A Nanobody on a DUF5615 Domain-Containing Protein: Working Through the Interface, Edit by Edit

The target is a DUF5615 domain-containing protein from Haliscomenobacteraceae, and the binder is a nanobody of 113 residues. Every structure and every binding effect described here was computed, not measured, so whether any of these designs really binds is unknown. Residues are numbered sequentially along each chain shown, not by an antibody scheme.

Target sequence: MSDIQFYLDEHIPKAVAKGLKQRGIEVFTCVELNSLGFSDVQHLTLAQQNMWVMVTQDNDFLILHAQGFQHTGIVFVTRPLNIGEFIHGLLLVHEILSNEEMIGHVEFL

Starting nanobody: QVQLQESGGGLVQAGGSLRLSCAASGNISSATFWGWYRQAPGKEREFVAAIFRNIIPVYADSVKGRFTISRDNAKNTVYLQMNSLKPEDTAVYYCASHNAQYWGQGTQVTVSS

Computed backbone of the complex, before any changes:
């Protein structure tokens, strides 16, 4: 049983990453990893290699999932969220689901 | 247990339109994915369009702006409206759900030049 580690899309506000880290959750950002120029495939490959759950608003990740890309979890944000909604939604995902349960799974906020 | 049944295929001239239907039997409400793939002779099956979570339509680049996916929950049916058809759209079209766990038998679409 392993706790979820999140990998955040570049468009997710950095305050979300900060809020999650303050609550003891492992979170990685594109700025921290110098991955800002990565294609969608490169982002998912990086996440898969590290067993991270990708957090994104970009429909292209849903297309990759539908095309059969083997990934270690996607949280897809369906509508604009304020910082508090974002943090609380991801906290709930982290509390309810394990890293193992997220493999190949798409969860929606 | 879900069964999927496609209909609406046929022969159409280039620039024409067709509407495909996929009716589900069984409980499809838990599906995060319901959509369409296609396979031309001698080619790999490719993604066309899907509805995620009953509300998020996604499309392959090759069909964006020409195809529209929709769902009728009362009829437990998903539709693919195909406009401005090209000969390159000729294929067997398959309905799929549950991360492509369930598949229909396919319906032939032939677009003549």
């Amino acid at each position: 049983m392993s706790d979820i580690q999140f990998y955040l899309d570049e468009h997710i506000p950095k305050a979300v990453a900060k809020g999650l880290k303050q609550r003891g959750i492992e979170v990685f950002t594109c700025v921290e990893l110098n991955s800002l120029g990565f294609s969608d495939v490169q982002h998912l490959t990086l996440a898969q290699q590290n067993m991270w759950v990708m957090v994104t608003q970009d429909n292209d990740f849903l297309i990759l999932h539908a095309q059969g890309f083997q990934h270690t979890g996607i949280v897809f944000v369906t509508r604009p969220l304020n910082i508090g909604e974002f943090i609380h939604g991801l906290l709930l995902v982290h509390e309810i689901l394990s890293n193992e349960e997220m493999i190949g799974h798409v969860e929606f906020l | 247990q879900v069964q999927l049944q496609e209909s609406g295929g046929g022969l159409v001239q280039a620039g024409g339109s067709l509407r495909l239907s996929c009716a589900a039997s069984g409980n499809i409400s838990s599906a995060t994915f319901w959509g369409w793939y296609r396979q031309a002779p001698g080619k790999e099956r490719e993604f066309v369009a899907a509805i995620f979570r009953n509300i998020i339509p996604v499309y392959a680049d090759s069909v964006k702006g020409r195809f529209t996916i929709s769902r009728d929950n009362a009829k437990n049916t998903v539709y693919l409206q195909m406009n401005s058809l090209k000969p390159e759209d000729t294929a067997v079209y398959y309905c799929a759900s549950h991360n492509a766990q369930y598949w229909g038998q396919g319906t032939q679409v032939t677009v003549s030049s």

The starting design sits on a largely greasy patch of the target: a helix carrying Asn59, Leu62, Ile63, His65 and Ala66, beside strand residues Phe76 and Phe108 and loop residue Thr78. The binder's second loop, CDR2, does most of the work. Its Phe52 packs against the target's Leu62, His65 and Phe108; its Ile56 against Phe76, Thr78 and Phe108; its Val58 against Asn59, Leu62 and Ile63; and its Arg53 against Phe108. From CDR1, Thr32 packs on Phe108 and Phe33 on Ala66. In CDR3, Asn99 hydrogen-bonds to His65. Two framework residues help: the Tyr37 side chain hydrogen-bonds to the backbone of Ala66, and Phe47 packs on Ile63 and Ala66. Each variant below is built on the running best, which at first is this starting design.

What happens with Phe52Leu/Val58Tyr? Both edits are in CDR2. Phe52 packs on the target's Leu62, His65 and Phe108, and Val58 on its Asn59, Leu62 and Ile63.

Prediction: computed binding goes down sharply, and the running best stays. The model finds no reliable placement for the variant, so there are no new contacts to read. Leu52 lacks the aromatic ring of Phe, which may matter beside His65 and Phe108, but the pair leaves the blame unassigned.

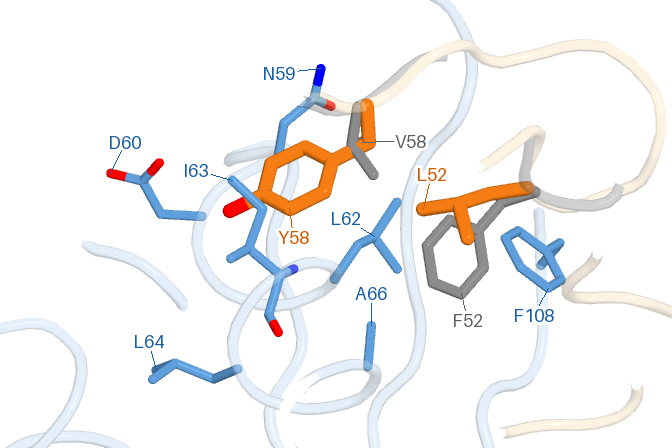
Phe52Leu and Val58Tyr laid onto the earlier design's pose, near target residues including Leu62, Ile63 and Phe108; the old side chains are gray, the new ones orange and the target's residues blue. Each close-up shows one of several predicted models, with close polar atoms joined by dashes; some don't hold up in repeat predictions, and the text doesn't count them.

What does Phe33Tyr/Ile56Glu do? Phe33, in CDR1, packs on the target's Ala66. Ile56, in CDR2, packs on its Phe76, Thr78 and Phe108.

Prediction: the variant ranks far lower, and neither edit is kept. Again no trustworthy pose emerges. A plausible reason is that Glu56 brings a negative charge to a spot lined by two Phe residues, though Phe33Tyr changes at the same time.

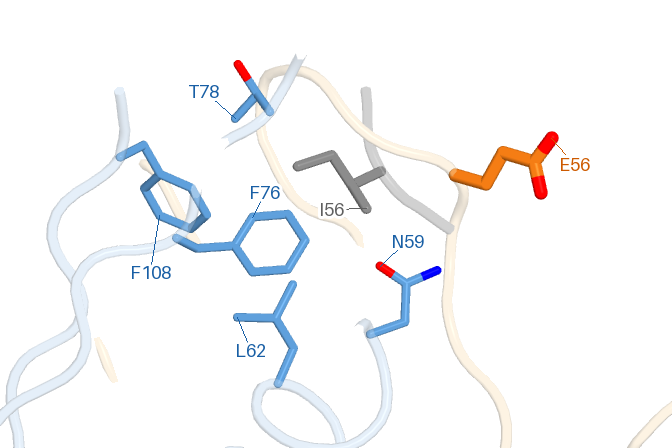
Ile56Glu, with target residues Asn59, Leu62, Phe76, Thr78 and Phe108.

How does Phe52Met/Arg53Leu fare? These are CDR2 neighbors. Phe52 packs on the target's Leu62, His65 and Phe108, while Arg53 packs on Phe108 alone.

Prediction: this variant is expected to bind much more weakly, so the running best is unchanged. The modelled interface is too uncertain to give contacts. Met52 is greasy but not aromatic, so the lost ring is a possible cause; the pair cannot confirm it.

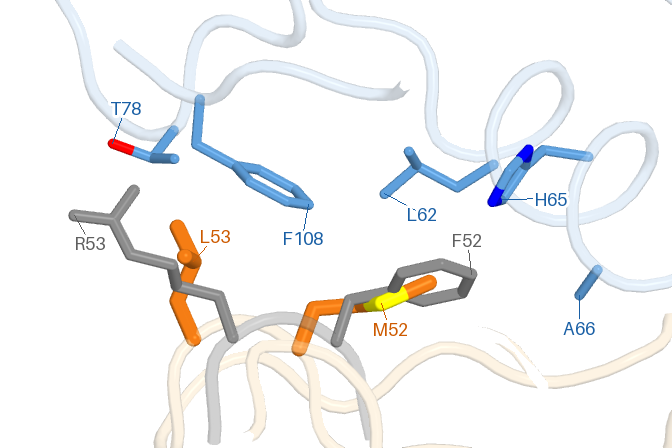
Phe52Met and Arg53Leu, with target residues Leu62, His65, Ala66, Thr78 and Phe108.

Can Arg53Met/Val58Tyr improve CDR2? Arg53 packs on the target's Phe108, and Val58 on its Asn59, Leu62 and Ile63.

Prediction: the predicted effect is strongly negative, and both edits are dropped. The model cannot settle the complex with confidence. Tyr58 is much larger than Val, and the extra bulk may not fit against the helix, but Arg53Met could also contribute.

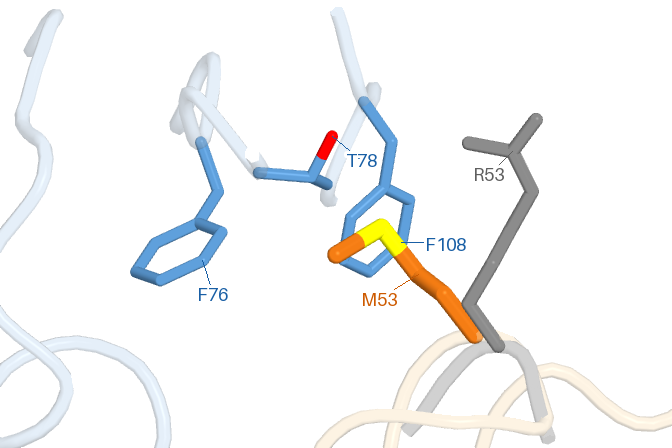
Arg53Met laid onto the earlier design's pose, with target residues Phe76, Thr78 and Phe108.

What about Phe52Leu/Pro57Ser? Phe52 makes the contacts already described with the target's Leu62, His65 and Phe108. Pro57, also in CDR2, only grazes Asn59.

Prediction: down goes computed binding, by a large margin, and the running best stands. No dependable pose is available for comparison. Since Pro57 touches so little, losing the aromatic ring at 52 looks the likelier cause, though this pair does not isolate it.

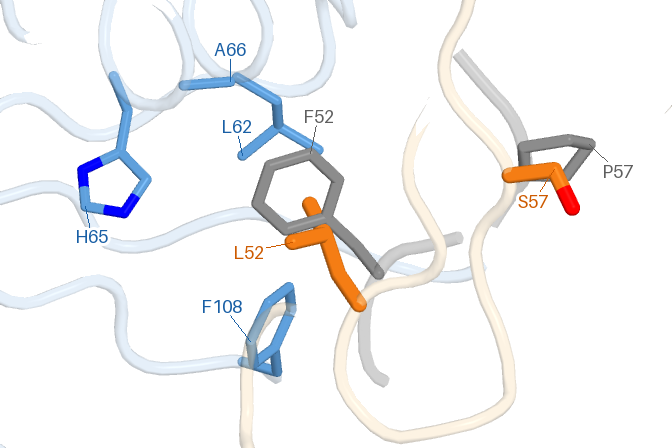
Phe52Leu and Pro57Ser, with target residues Leu62, His65, Ala66 and Phe108.

And Phe33Leu/Asn99Tyr? Phe33 packs on the target's Ala66 from CDR1; Asn99, in CDR3, hydrogen-bonds to His65.

Prediction: the variant ranks far lower and is set aside. Its pose is not modelled reliably. Tyr99 lacks the amide group of Asn, so the polar link to His65 may be lost, but Phe33Leu shares the result.

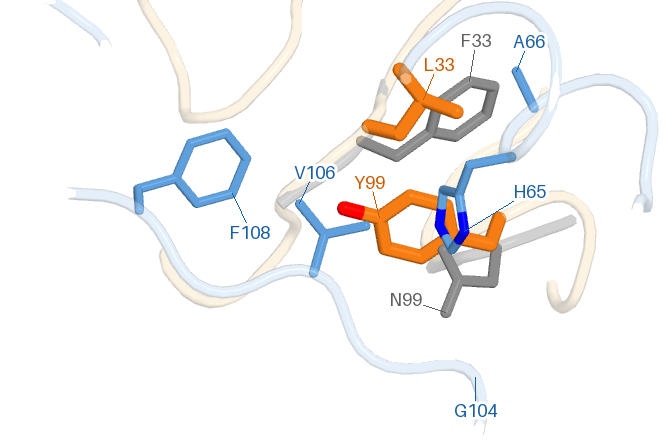
Asn99Tyr and Phe33Leu laid onto the earlier design's pose, near target residues including His65, Ala66 and Gly104.

Does Phe33Ile/Arg53Lys shift the balance? Phe33 packs on the target's Ala66, and Arg53 packs on its Phe108.

Prediction: computed binding stays about level, so the running best is kept as it was. Ile33 now makes only a slight contact with His65, while Lys53 still packs on Phe108. Lys, like Arg, is long and positively charged, which probably explains why that contact survives.

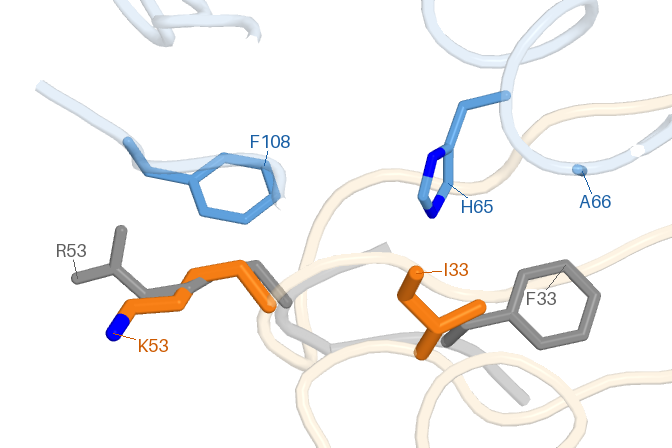
Arg53Lys and Phe33Ile, with target residues His65, Ala66 and Phe108.

What follows from Arg53Gly/Ile56Leu? Arg53 packs on the target's Phe108; Ile56 packs on Phe76, Thr78 and Phe108.

Prediction: the variant ranks about even with the running best, which is not replaced. Gly53 just brushes Phe108, and Leu56 keeps only Phe76. Elsewhere, the binder's Phe52 loses its packing on His65 and Val58 its packing on Leu62. These thinner contacts do not explain the level result.

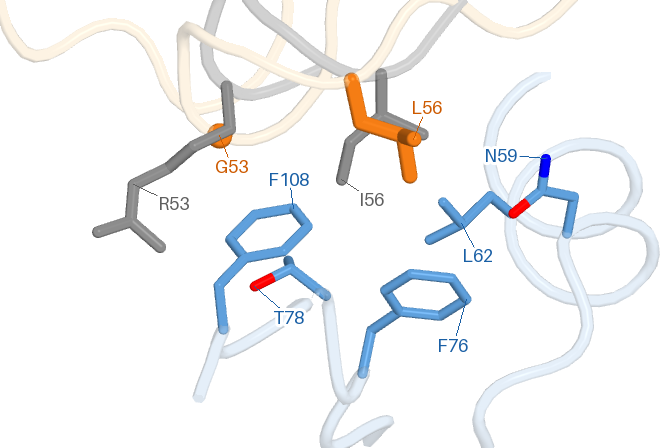
Ile56Leu and Arg53Gly, with target residues Asn59, Leu62, Phe76, Thr78 and Phe108.

What does Phe33Met/Ile56Asp do? Phe33 packs on the target's Ala66, and Ile56 sits against its Phe76, Thr78 and Phe108.

Prediction: a much weaker complex is expected, and neither edit is carried forward. The new interface cannot be placed with confidence. Asp56, like Glu56 before it, puts a negative charge beside greasy target residues, a likely but not isolated cause.

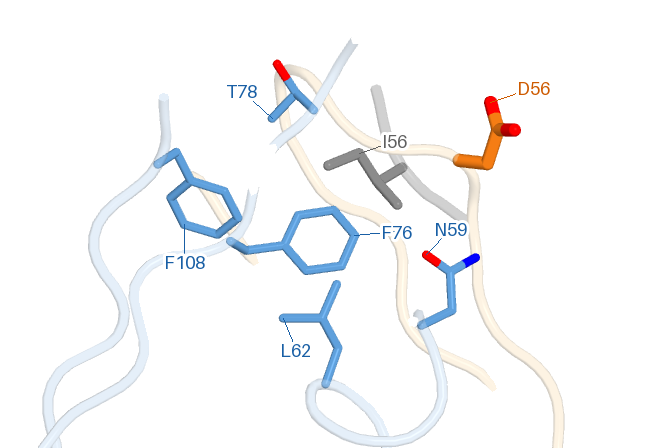
Ile56Asp laid onto the earlier design's pose, with target residues Asn59, Leu62, Phe76, Thr78 and Phe108.

How does Ile28Thr/Arg53Leu compare? Ile28, in CDR1, has no steady contact with the target. Arg53 packs on the target's Phe108.

Prediction: the variant is predicted to bind more tightly, and both edits join the running best. Thr28 still has no steady contact, and Leu53 keeps the packing on Phe108. An uncharged, greasy side chain may suit that aromatic neighbor better than Arg, but the gain belongs to the pair.

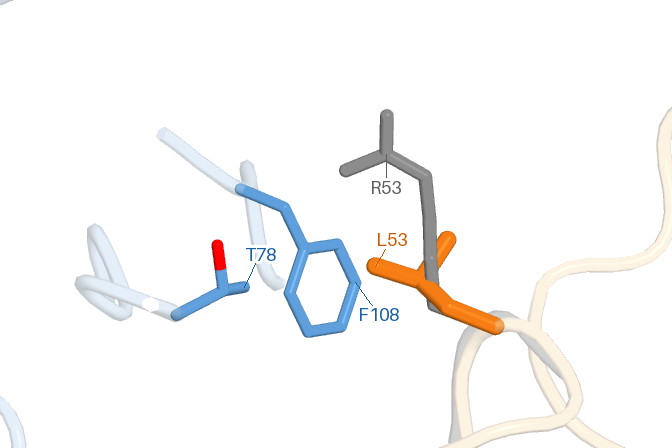
Arg53Leu, with target residues Thr78 and Phe108.

What happens with Val58Glu/Asn99Ser? In the running best, Val58 packs on the target's Leu62 and Ile63. Asn99 hydrogen-bonds to His65, and its side chain also bonds to the backbone of Gly104.

Prediction: the predicted effect is negative and large, so Val58 and Asn99 remain. No sound pose is found. Glu58 would set a charge against two greasy residues, which may be costly; the shorter Ser99 could matter as well.

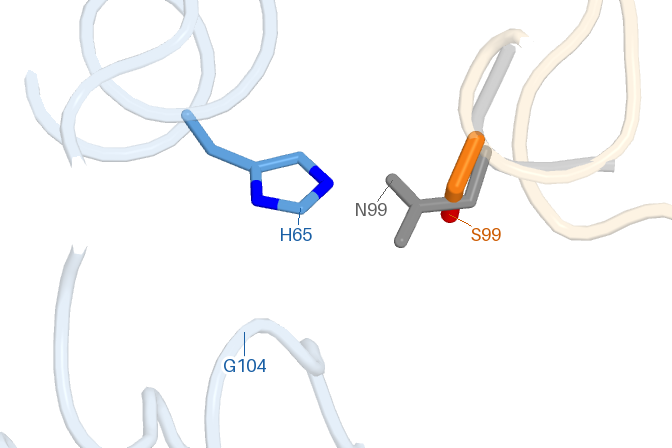
Asn99Ser laid onto the earlier design's pose, with target residues His65 and Gly104.

Is Phe33Met/Pro57Thr any different? In the running best, Phe33 makes only a light contact with the target's Ala66, and Pro57 a light one with Asn59.

Prediction: computed binding goes up, and both edits are carried forward. Met33 lightly touches His65 and Ala66, while Thr57 still grazes Asn59. Elsewhere, the binder's Tyr37 now packs on Ala66 and Asn99 on His65. That added packing may account for the gain, which cannot be split between the edits.

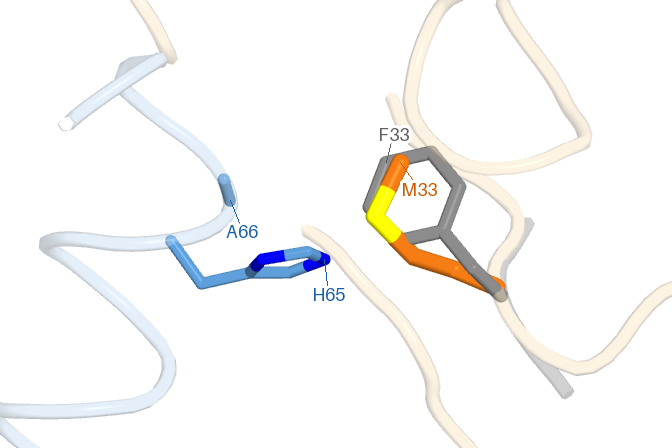
Phe33Met, with target residues His65 and Ala66.

What does Ile55Gly/Ile56Tyr bring to CDR2? Ile55 has no steady contact with the target, whereas Ile56 packs on the target's Phe76, Thr78 and Phe108.

Prediction: the variant ranks higher and becomes the running best, with both edits. Gly55 still makes no steady contact. Tyr56 hydrogen-bonds to Asn59 and packs on Asn59, Leu62, Phe76, Thr78 and Phe108. The binder's Asn54 gains packing on Phe108, while Leu53 loses its own there and Tyr37 loses its packing on Ala66. Tyr offers both an aromatic ring and a polar hydroxyl, which probably suits this mixed spot, though Ile55Gly came with it.

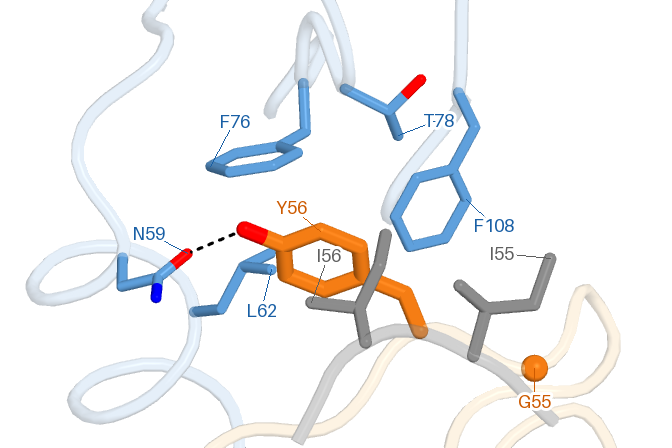
Ile56Tyr and Ile55Gly, with target residues Asn59, Leu62, Phe76, Thr78 and Phe108.

What if Thr32Tyr is made alone? In the running best, this CDR1 residue no longer has a steady contact with the target.

Prediction: binding is predicted to be far weaker, and Thr32 stays. Yet Tyr32 packs on the target's His105 and Val106, and its side chain hydrogen-bonds to the backbone of Val106. The new contacts do not explain the drop.

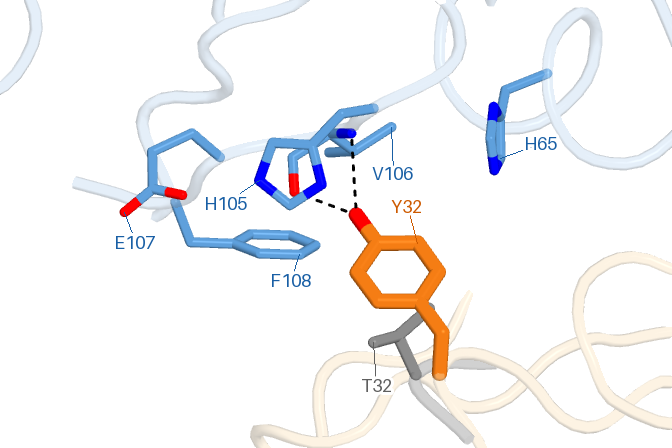
Thr32Tyr, with target residues His65, His105, Val106, Glu107 and Phe108.

And Ala100Leu, again a single edit? Ala100, in CDR3, has no steady contact with the target.

Prediction: the predicted effect is positive, and Leu100 is carried forward. It lightly touches the target's Ala66, Gln67 and Gly68. The larger greasy side chain probably covers a little more of the surface there, and with no other edit present, the gain is its own.

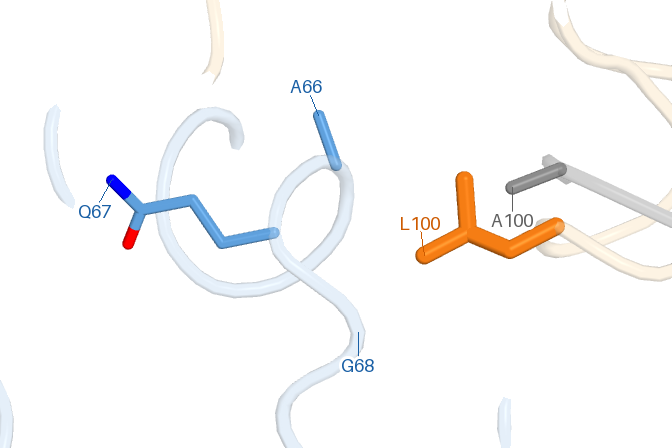
Ala100Leu, with target residues Ala66, Gln67 and Gly68.

Where does Asn54Val/Val58Phe lead? Asn54 packs on the target's Phe108, and Val58 on its Asn59, Leu62 and Ile63.

Prediction: the variant ranks far lower, and both edits are left out. Val54 and Phe58 keep those same contacts, and Asn99 gains packing on His65. But the binder's Phe47 loses Ile63, and Tyr56 loses both its hydrogen bond to Asn59 and its packing on Phe108. The bulkier Phe58 may be disturbing its neighbors, though Asn54Val is not ruled out.

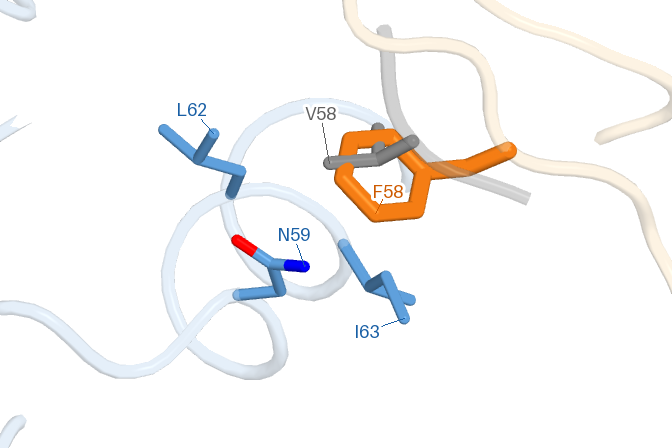
Val58Phe, with target residues Asn59, Leu62 and Ile63.

Finally, what does Phe52Ile do by itself? In the running best, Phe52 packs on the target's Leu62, His65, Val106 and Phe108.

Prediction: computed binding falls steeply, and Phe52 stays. The model gives no firm pose for the variant. Here the edit stands alone, so the loss is tied to this position; the missing aromatic ring is the likely reason, in line with the Leu and Met variants.

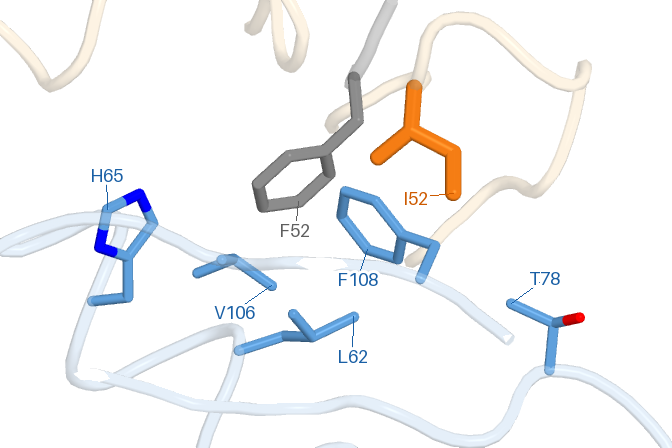
Phe52Ile, with target residues Leu62, His65, Thr78, Val106 and Phe108.

The overall best is therefore the running best that gained Ala100Leu. It carries Ile28Thr/Phe33Met/Arg53Leu/Ile55Gly/Ile56Tyr/Pro57Thr/Ala100Leu and is predicted to bind far more tightly than the starting design, with a confidently modelled interface.

Best design: QVQLQESGGGLVQAGGSLRLSCAASGNTSSATMWGWYRQAPGKEREFVAAIFLNGYTVYADSVKGRFTISRDNAKNTVYLQMNSLKPEDTAVYYCASHNLQYWGQGTQVTVSS

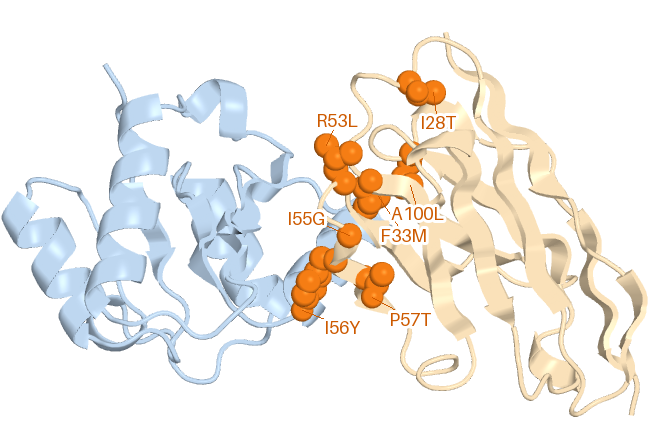
The whole final complex, target in pale blue and binder in pale orange, with the side chains that differ from the start as orange spheres.

What does this target want from a binder? The predictions favor a greasy, partly aromatic CDR2 with a few well-placed polar groups. Position 52 calls for Phe, against the target's Leu62, His65, Val106 and Phe108: Ile alone costs a great deal, and the pairs with Leu or Met do no better. Position 56 favors Tyr, which packs broadly and hydrogen-bonds to Asn59; Leu appears in a level pair, and acidic residues are best avoided. Position 58 favors compact, greasy Val against Asn59, Leu62 and Ile63. Tyr, Phe and Glu all appear there in much weaker variants, though never alone.

Around this core, the framework's Tyr37 hydrogen-bonds to the backbone of Ala66, and Phe47 packs on Ile63, Ala66 and Gln67; neither was varied. Asn54 packs on Phe108 and is worth keeping, though its one replacement came in a pair. The same caution applies to Asn99, whose replacements by Tyr and Ser both fall in poor pairs. Position 53 looks tolerant: Lys and Gly appear in level pairs and Leu in a better one, while the poor results with Leu and Met came alongside changes at 52 or 58. Met33 is favored together with Thr57, and Leu100 on its own. Thr32 should stay small, since Tyr there adds contacts yet is predicted to weaken binding greatly. New contacts, then, are no guarantee of a better design.